User: The target is the putative phosphocarrier protein HPr from Amygdalobacter.

Target sequence: MVQKVVKFHCHANEQMKLVANLIQKASGYQSHISLETNGRKANCKSLLGMMSLGMQDDCEITITCDGADENEAIEDLVGYLSK

Starting binder sequence: GDDDDDDDEEEIKVVIQIAELLIEDLDNDDDNDYDYDPVFRRLRRYFRRKLKQAKSIKDRSPEAQAAIKLLEEVLEKMESQ

A model of the two together, with the target as the first chain:
């Protein structure tokens, strides 16, 4: 299990594109992947969960990856979210 | 993309992805707590807007036509809640 905190940056216009892309990236890994922000936690492979998080620009997100490819998954997701 | 209007292809692909992901979550059907009610309203509004945009395209690609069909199905499914 690996965990990192990242600062999230996204324009409001592109939130749906980012959510879809993030779920797609997460689904490409075998690891269980969760995001936590605003006291809420969601499975990164679940649309309803991800939209319930209330991810907003400039918020801190904790990413947790647990599985065989956890190191690859967390580096990819952190890199994507922190740009 | 500051040099073209090919954003429609990207938007259509995202819309299809979002619709398919919602269908999967609905098939997993949890106890439908209030936390999802505002999310359903935002998704319904998003899908209705995207459906209208896709139908306004005169020379539709096969992917755009598939998106229209999927969006109509998803909206009907959400309406039957």
């Amino acid at each position: 299990m690996v965990q990192k905190v990242v600062k999230f940056h996204c324009h409001a216009n592109e939130q749906m594109k980012l959510v879809a892309n993030l779920i797609q990236k997460a689904s490409g890994y075998q690891s269980h992947i969760s995001l936590e922000t605003n006291g809420r936690k969601a499975n990164c492979k679940s649309l309803l969960g991800m939209m319930s998080l209330g991810m907003q620009d400039d918020c801190e997100i904790t990413i947790t990856c647990d599985g065989a490819d956890e190191n690859e998954a967390i580096e990819d997701l952190v890199g994507y979210l922190s740009k | 993309g500051d040099d073209d209007d090919d954003d429609d292809e990207e938007e259509i692909k995202v819309v299809i992805q979002i619709a398919e992901l919602l269908i999967e979550d609905l098939d997993n059907d949890d106890d439908n707590d209030y936390d999802y009610d505002p999310v359903f309203r935002r998704l319904r509004r998003y899908f209705r807007r995207k459906l209208k945009q896709a139908k306004s395209i005169k020379d539709r690609s096969p992917e755009a036509q598939a998106a229209i069909k999927l969006l109509e199905e998803v909206l009907e499914k959400m309406e039957s809640q």

Model: All structures and binding effects here are computed and would need experiments to confirm them.

User: What does D33V+M78L do to the binder? Neither D33, in a loop, nor M78, in helix 3, has a steady target contact.

Model: The pair is predicted to boost binding, so this candidate becomes the best design so far. Neither new residue touches the target steadily, but binder Y34 now packs against target R40, and binder Y36 against target S52. Any effect is probably indirect.

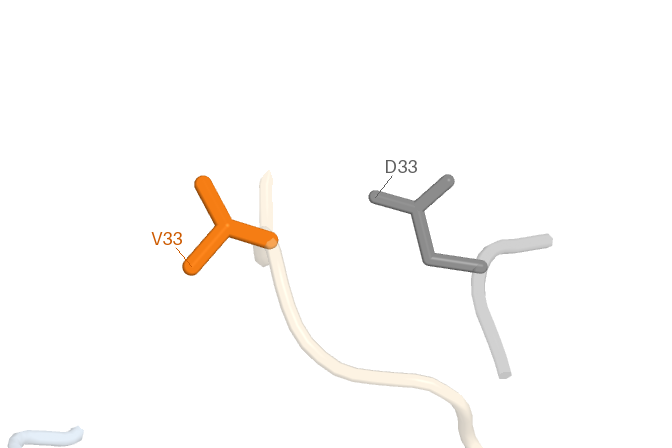
D33V, with the old binder laid onto the new pose and no target residue near enough to draw; close-ups show old side chains gray, new ones orange and target residues blue. In every panel, a dashed line is a polar contact in that particular model; only those that persist from model to model count as bonds in the text.

User: And Y34A+Y46N? Loop residue Y34 lies against target R40 and hydrogen-bonds to the target's K41 backbone, while Y46 in helix 2 touches target M16.

Model: Predicted binding diminishes sharply, and no reliable bound arrangement emerges. Removing both rings probably costs too much packing, though their shares cannot be separated.

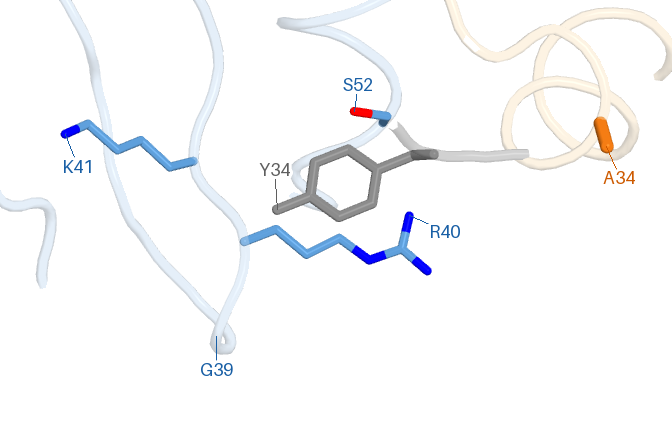
Y34A, laid onto the earlier design's pose, near target R40, K41 and S52.

User: What about Y34N+V39I? Besides Y34, this changes V39 in helix 2, which sits against target M51 and S52.

Model: It is predicted to diminish binding. I39 keeps valine's partners, but N34 makes no lasting contact and binder Y36 loses target S52. The missing ring is the likelier cause.

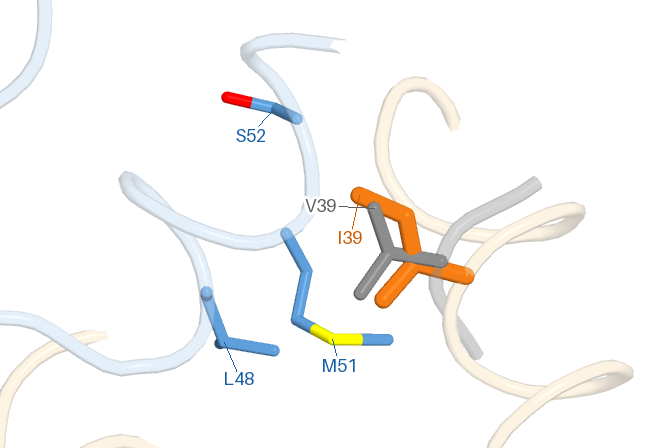
V39I beside target L48, M51 and S52.

User: How does V14L+E24R fare? Both are in helix 1, where V14 touches target K17 and E24 has no steady partner.

Model: A boost in binding is predicted, and both replacements join the best design so far. L14 still meets target K17, R24 has no steady contact, and binder Q17 gains a hydrogen bond to the target's A20 backbone. Leucine may suit the helix and lysine's greasy stem better, but neither replacement is isolated.

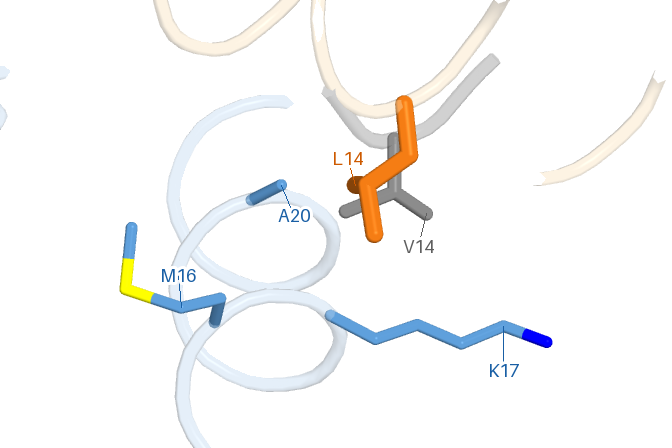
V14L beside target M16, K17 and A20.

User: Suppose Q17M+V39Y replaces that hydrogen-bonding glutamine and the valine against target M51 and S52?

Model: This is predicted to diminish binding greatly. M17 lies against target A20 and Q24, and Y39 keeps valine's partners, while target L47 trades contact with binder I18 for binder L22. The ring may be too bulky, shifting the fit.

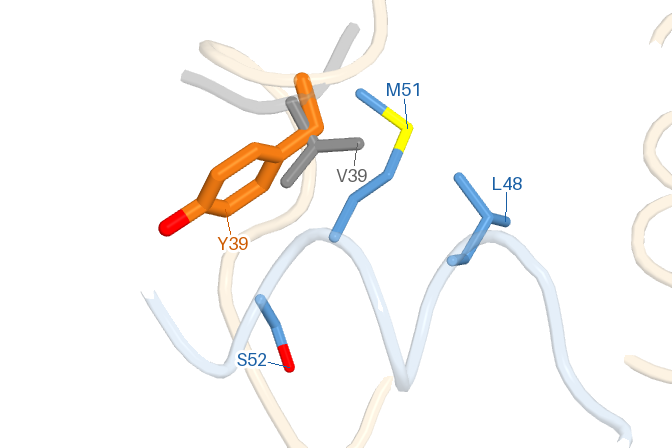
V39Y beside target L48, M51 and S52.

User: What of Y34F+R42M? Y34 contacts target R40 and K41; R42, in helix 2, hydrogen-bonds to target Q15 and touches target M51.

Model: Modelled binding diminishes. F34 spreads over target R40, K41, A42, G49 and S52, M42 keeps target M51, and binder N32 gains hydrogen bonds. Yet the bonds to target K41 and Q15 vanish, suggesting that extra contact does not make up for them.

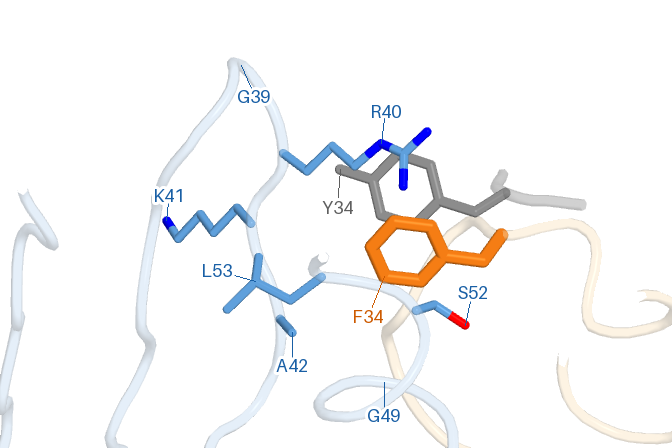
Y34F among target residues including R40, K41, A42, G49 and S52.

User: And L14V+Y34R, restoring valine beside target K17 and replacing the ring on target R40?

Model: The prediction is diminished binding. V14 still touches target K17, but R34 finds no steady partner and binder Q17 loses its hydrogen bond. Arginine may be repelled by the positive target R40 and K41, and the reversal could contribute too.

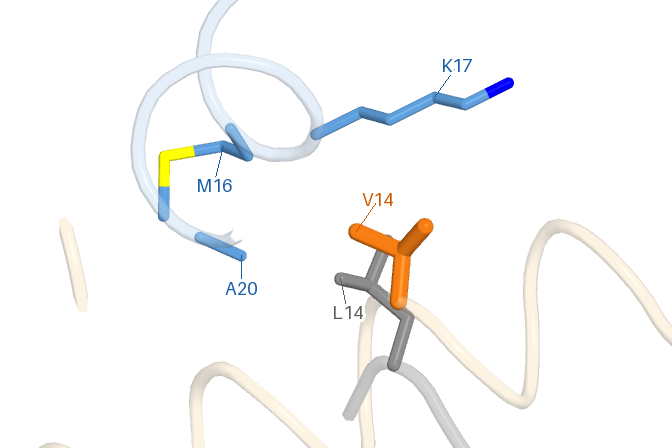
L14V beside target M16, K17 and A20.

User: What happens with R42Y+L43R? Both helix 2 residues touch target M51, and R42 also bonds to target Q15.

Model: Binding is predicted to diminish severely, with no dependable placement on the target. Pushing a charge against greasy methionine is probably costly, and tyrosine may not reproduce arginine's hydrogen bond.

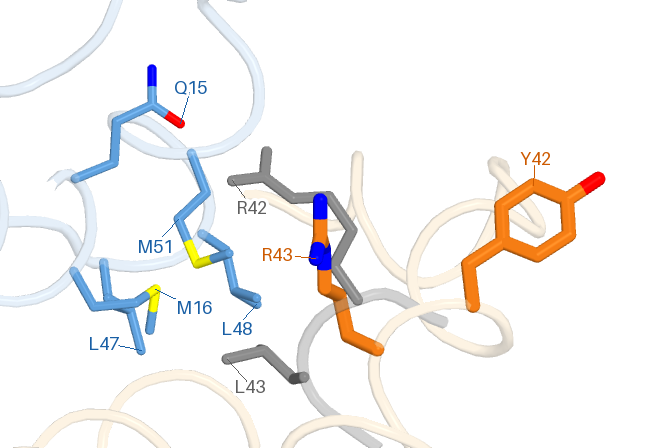
R42Y+L43R, laid onto the earlier design's pose, near target Q15, M16, L47, L48 and M51.

User: How about Q17M+V39I? Again, Q17 bonds to the target's A20 backbone and V39 meets target M51 and S52.

Model: Predicted binding is essentially unchanged, so neither is kept. M17 rests on target A20 and Q24, and I39 holds valine's contacts. This candidate differs from Q17M+V39Y only at position 39, which pins that large loss on tyrosine, probably through its bulk.

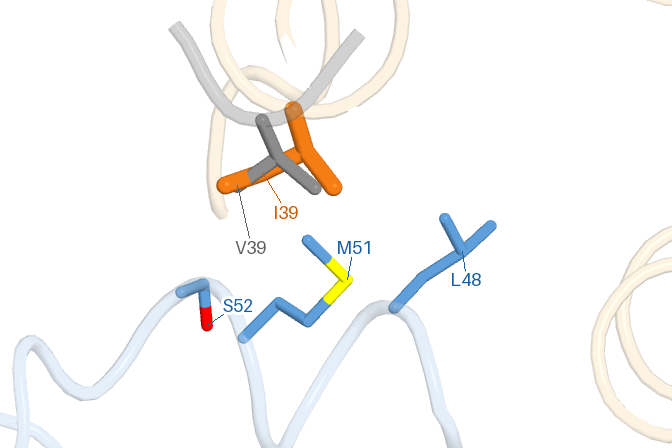
V39I with target L48, M51 and S52.

User: What does Y36F+Y46E do? In helix 2, Y36 covers target L48 and S52, and Y46 touches target M16.

Model: It is predicted to diminish binding substantially. F36 keeps both partners, whereas E46 has no steady contact. Swapping a ring for a charge beside methionine is the likelier problem, though the hydroxyl of Y36 may matter.

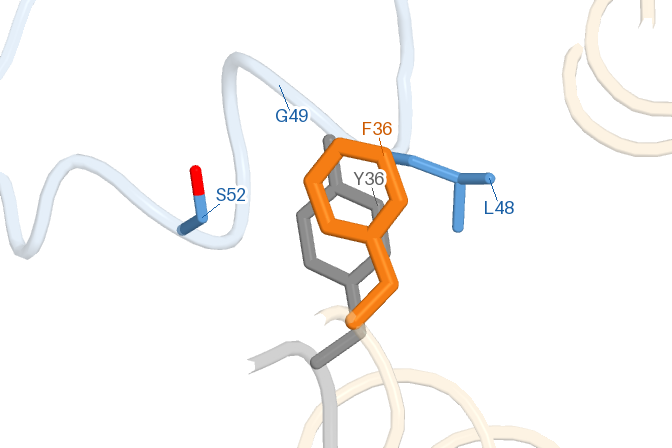
Y36F beside target L48, G49 and S52.

User: And I18F+D25T in helix 1? I18 contacts target M16, A20 and L47. D25 hydrogen-bonds to target S46 and the backbone of target L47 and L48.

Model: Computed binding diminishes steeply. F18 keeps the same partners, but T25 merely touches target L48, and binder Q17 and R42 lose their bonds to target A20 and Q15. Aspartate's charge suits the exposed backbone NH groups at the start of a target helix, which threonine probably cannot satisfy. Crowding by F18 may add to the loss.

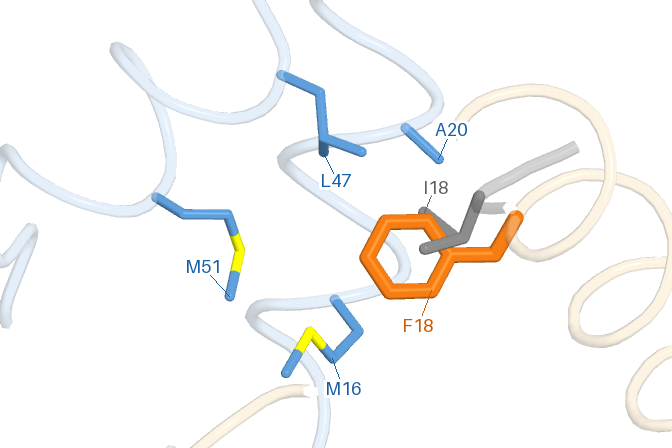
I18F beside target M16, A20, L47 and M51.

User: What about L14M+Y34P, changing the leucine on target K17 and the tyrosine on target R40 and K41?

Model: Expect diminished binding. M14 preserves the lysine contact, while P34 has no lasting partner. Proline lacks tyrosine's reach and may also reshape the loop.

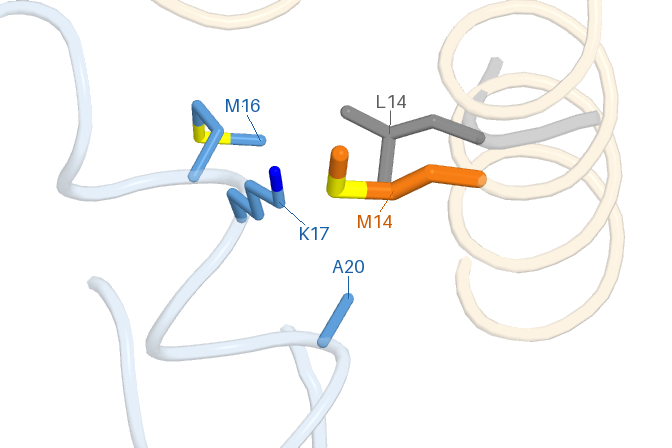
L14M beside target M16, K17 and A20.

User: How does Q17A+L21F compare? Q17 bonds to the target's A20 backbone, and L21, in helix 1, touches target I23 and L47.

Model: Binding is predicted to stay about level, and the best design so far stands. A17 loses steady contact, while F21 keeps leucine's partners and adds target A20 and Q24. The ring may compensate by covering surface beside the shortened residue.

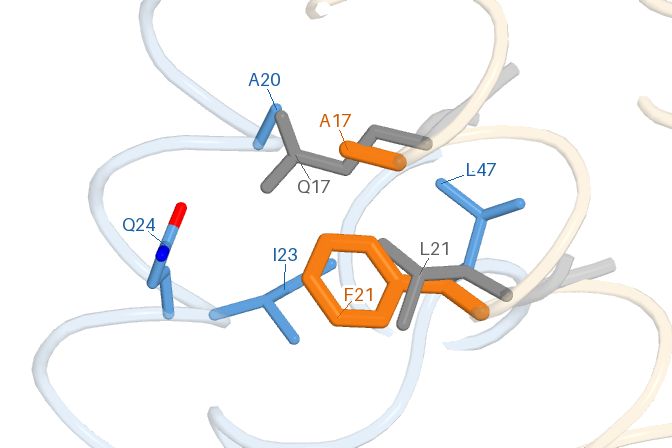
Q17A+L21F beside target A20, I23, Q24 and L47.

User: And L21A+Y36E? L21 meets target I23 and L47, and Y36 meets target L48 and S52.

Model: That pair is predicted to diminish binding. A21 reaches only target I23, and E36 touches nothing steadily. Binder V33 and Y34 pick up target L48 and S52, respectively, but apparently cannot replace the lost hydrophobic packing.

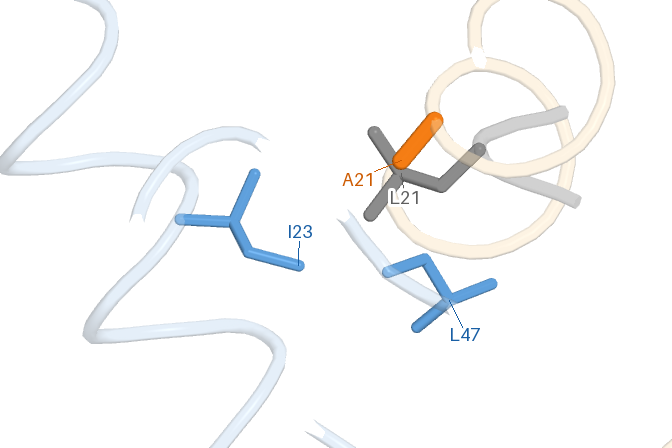
L21A beside target I23 and L47.

User: What of Q17E+F40K? Q17 bonds to target A20, and F40 in helix 2 rests on target L48.

Model: Binding diminishes in the prediction. E17 touches target A20 without the hydrogen bond, as a charged glutamate cannot donate one to a backbone carbonyl. K40 still reaches target L48, but probably covers it less favorably than a ring. Either could be responsible.

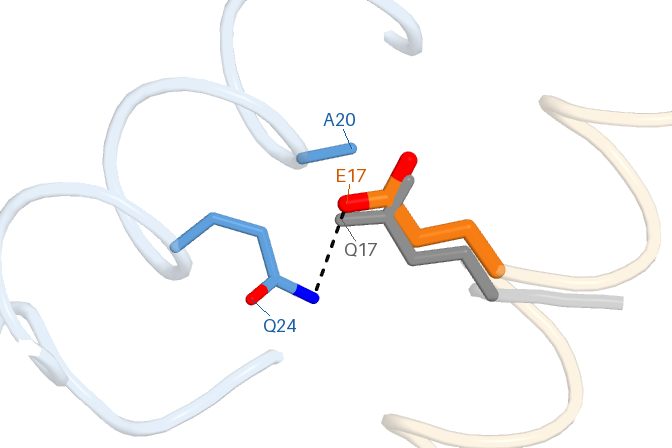
Q17E beside target A20 and Q24.

User: What does Q17L+D30I do? Q17 has that same backbone bond, and loop residue D30 has no steady contact.

Model: It is predicted to boost binding, making this the best design so far. L17 packs against target A20 and Q24, and I30 just grazes target L48, although binder I18 loses target L47. Hydrophobic packing may outweigh the lost bond, but methionine made the same contacts without a gain, so I30 could matter too.

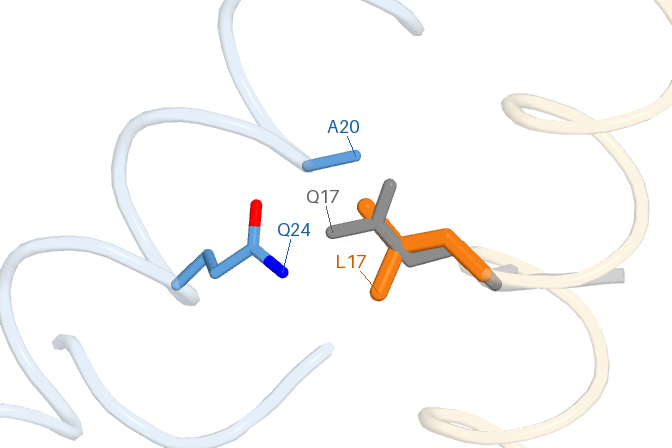
Q17L beside target A20 and Q24.

User: And L26Y+L43K? L26 in helix 1 only brushes target L48, while L43 lies against target L47 and M51.

Model: Predicted binding diminishes drastically, and the binder has no trustworthy pose. As with arginine, a charge at position 43 probably conflicts with this greasy patch, though both candidates carry another replacement.

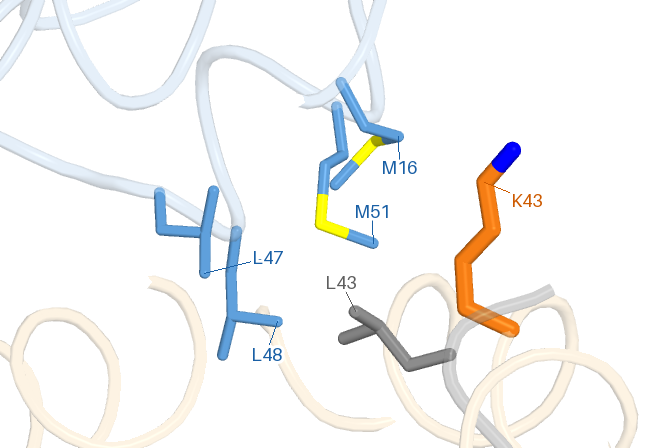
L43K, shown near target M16, L47, L48 and M51.

User: How about I18V+Y46W? Both residues touch target M16, and I18 also reaches target A20.

Model: The candidate is predicted to diminish binding. Both keep target M16, but V18 loses target A20, binder Y36 leaves target L48 and S52, and binder L43 leaves target L47. Changing both sizes may shift the helices, at a cost that a new salt bridge from binder D35 to target R40 does not cover.

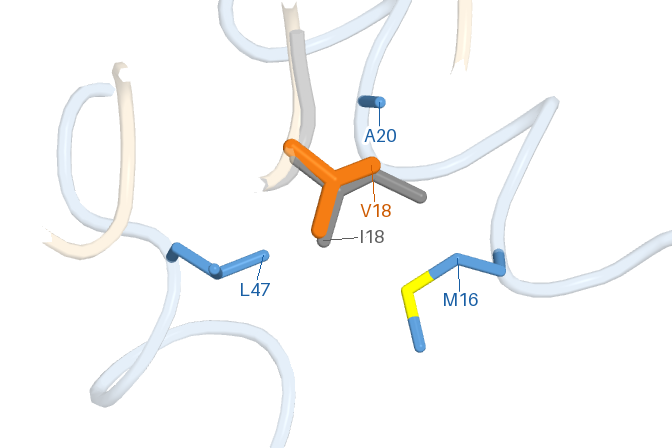
I18V beside target M16, A20 and L47.

User: What about Y34P+Q65E? Y34 contacts target R40 and K41, and Q65 in helix 3 has no steady partner.

Model: Diminished binding is predicted. Neither new residue holds a contact, and binder L17 loses target Q24. Since Q65 was not at the interface, losing the tyrosine is the likelier cause.

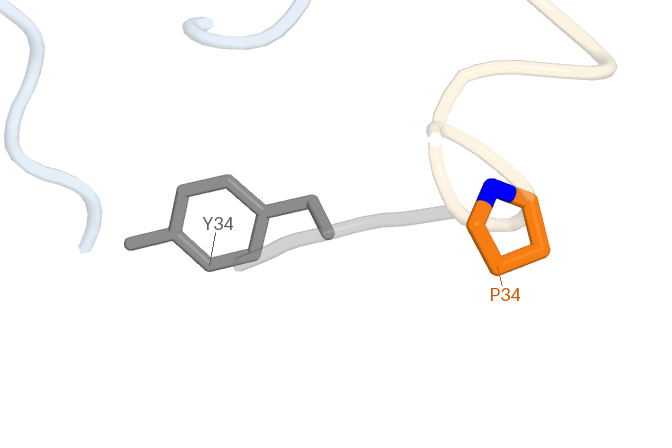
Y34P, with the old binder laid onto the new pose and no target residue near enough to draw.

User: Which design is best overall, and what does this target want?

Model: The best carries V14L+Q17L+E24R+D30I+D33V+M78L. It has a confidently modelled interface and is predicted to boost binding greatly over the start.

Its sequence is: GDDDDDDDEEEIKLVILIAELLIRDLDNDIDNVYDYDPVFRRLRRYFRRKLKQAKSIKDRSPEAQAAIKLLEEVLEKLESQ

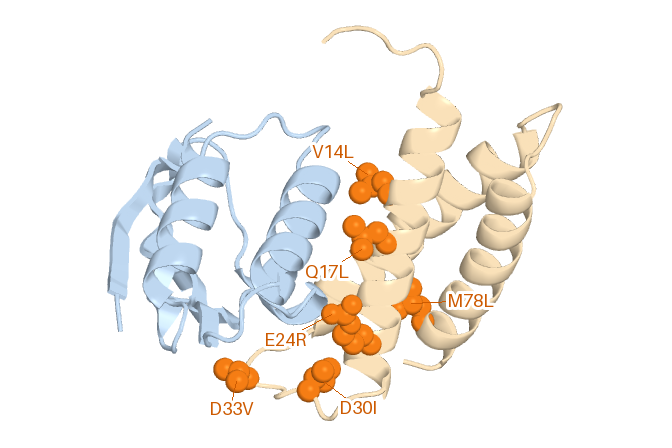
The whole final complex, with the target pale blue, the binder pale orange and side chains that differ from the start as orange spheres.

The predictions favor a hydrophobic face built from two binder helices, although paired replacements leave most individual roles inferred. In helix 1, leucines at 14, 17, 21 and 22 and isoleucine at 18 cover target M16, K17, A20, I23, Q24, L47 and L48. In helix 2, binder Y36, V39, F40 and L43 cover target L47, L48, M51 and S52, while binder Y46 rests on target M16.

The favored polar anchors are binder D25 at target S46 and the L47 and L48 backbone, binder Y34 at target R40 and K41, and binder R42 at target Q15. Every candidate that replaces one of them has weaker predicted binding.

The predictions argue against charges at binder positions 36, 40, 43 and 46, tyrosine at 39, and smaller side chains at 18 or 21. Isoleucine at 39 and phenylalanine at 21 appear tolerable, but added contacts alone are no assurance of better predicted binding.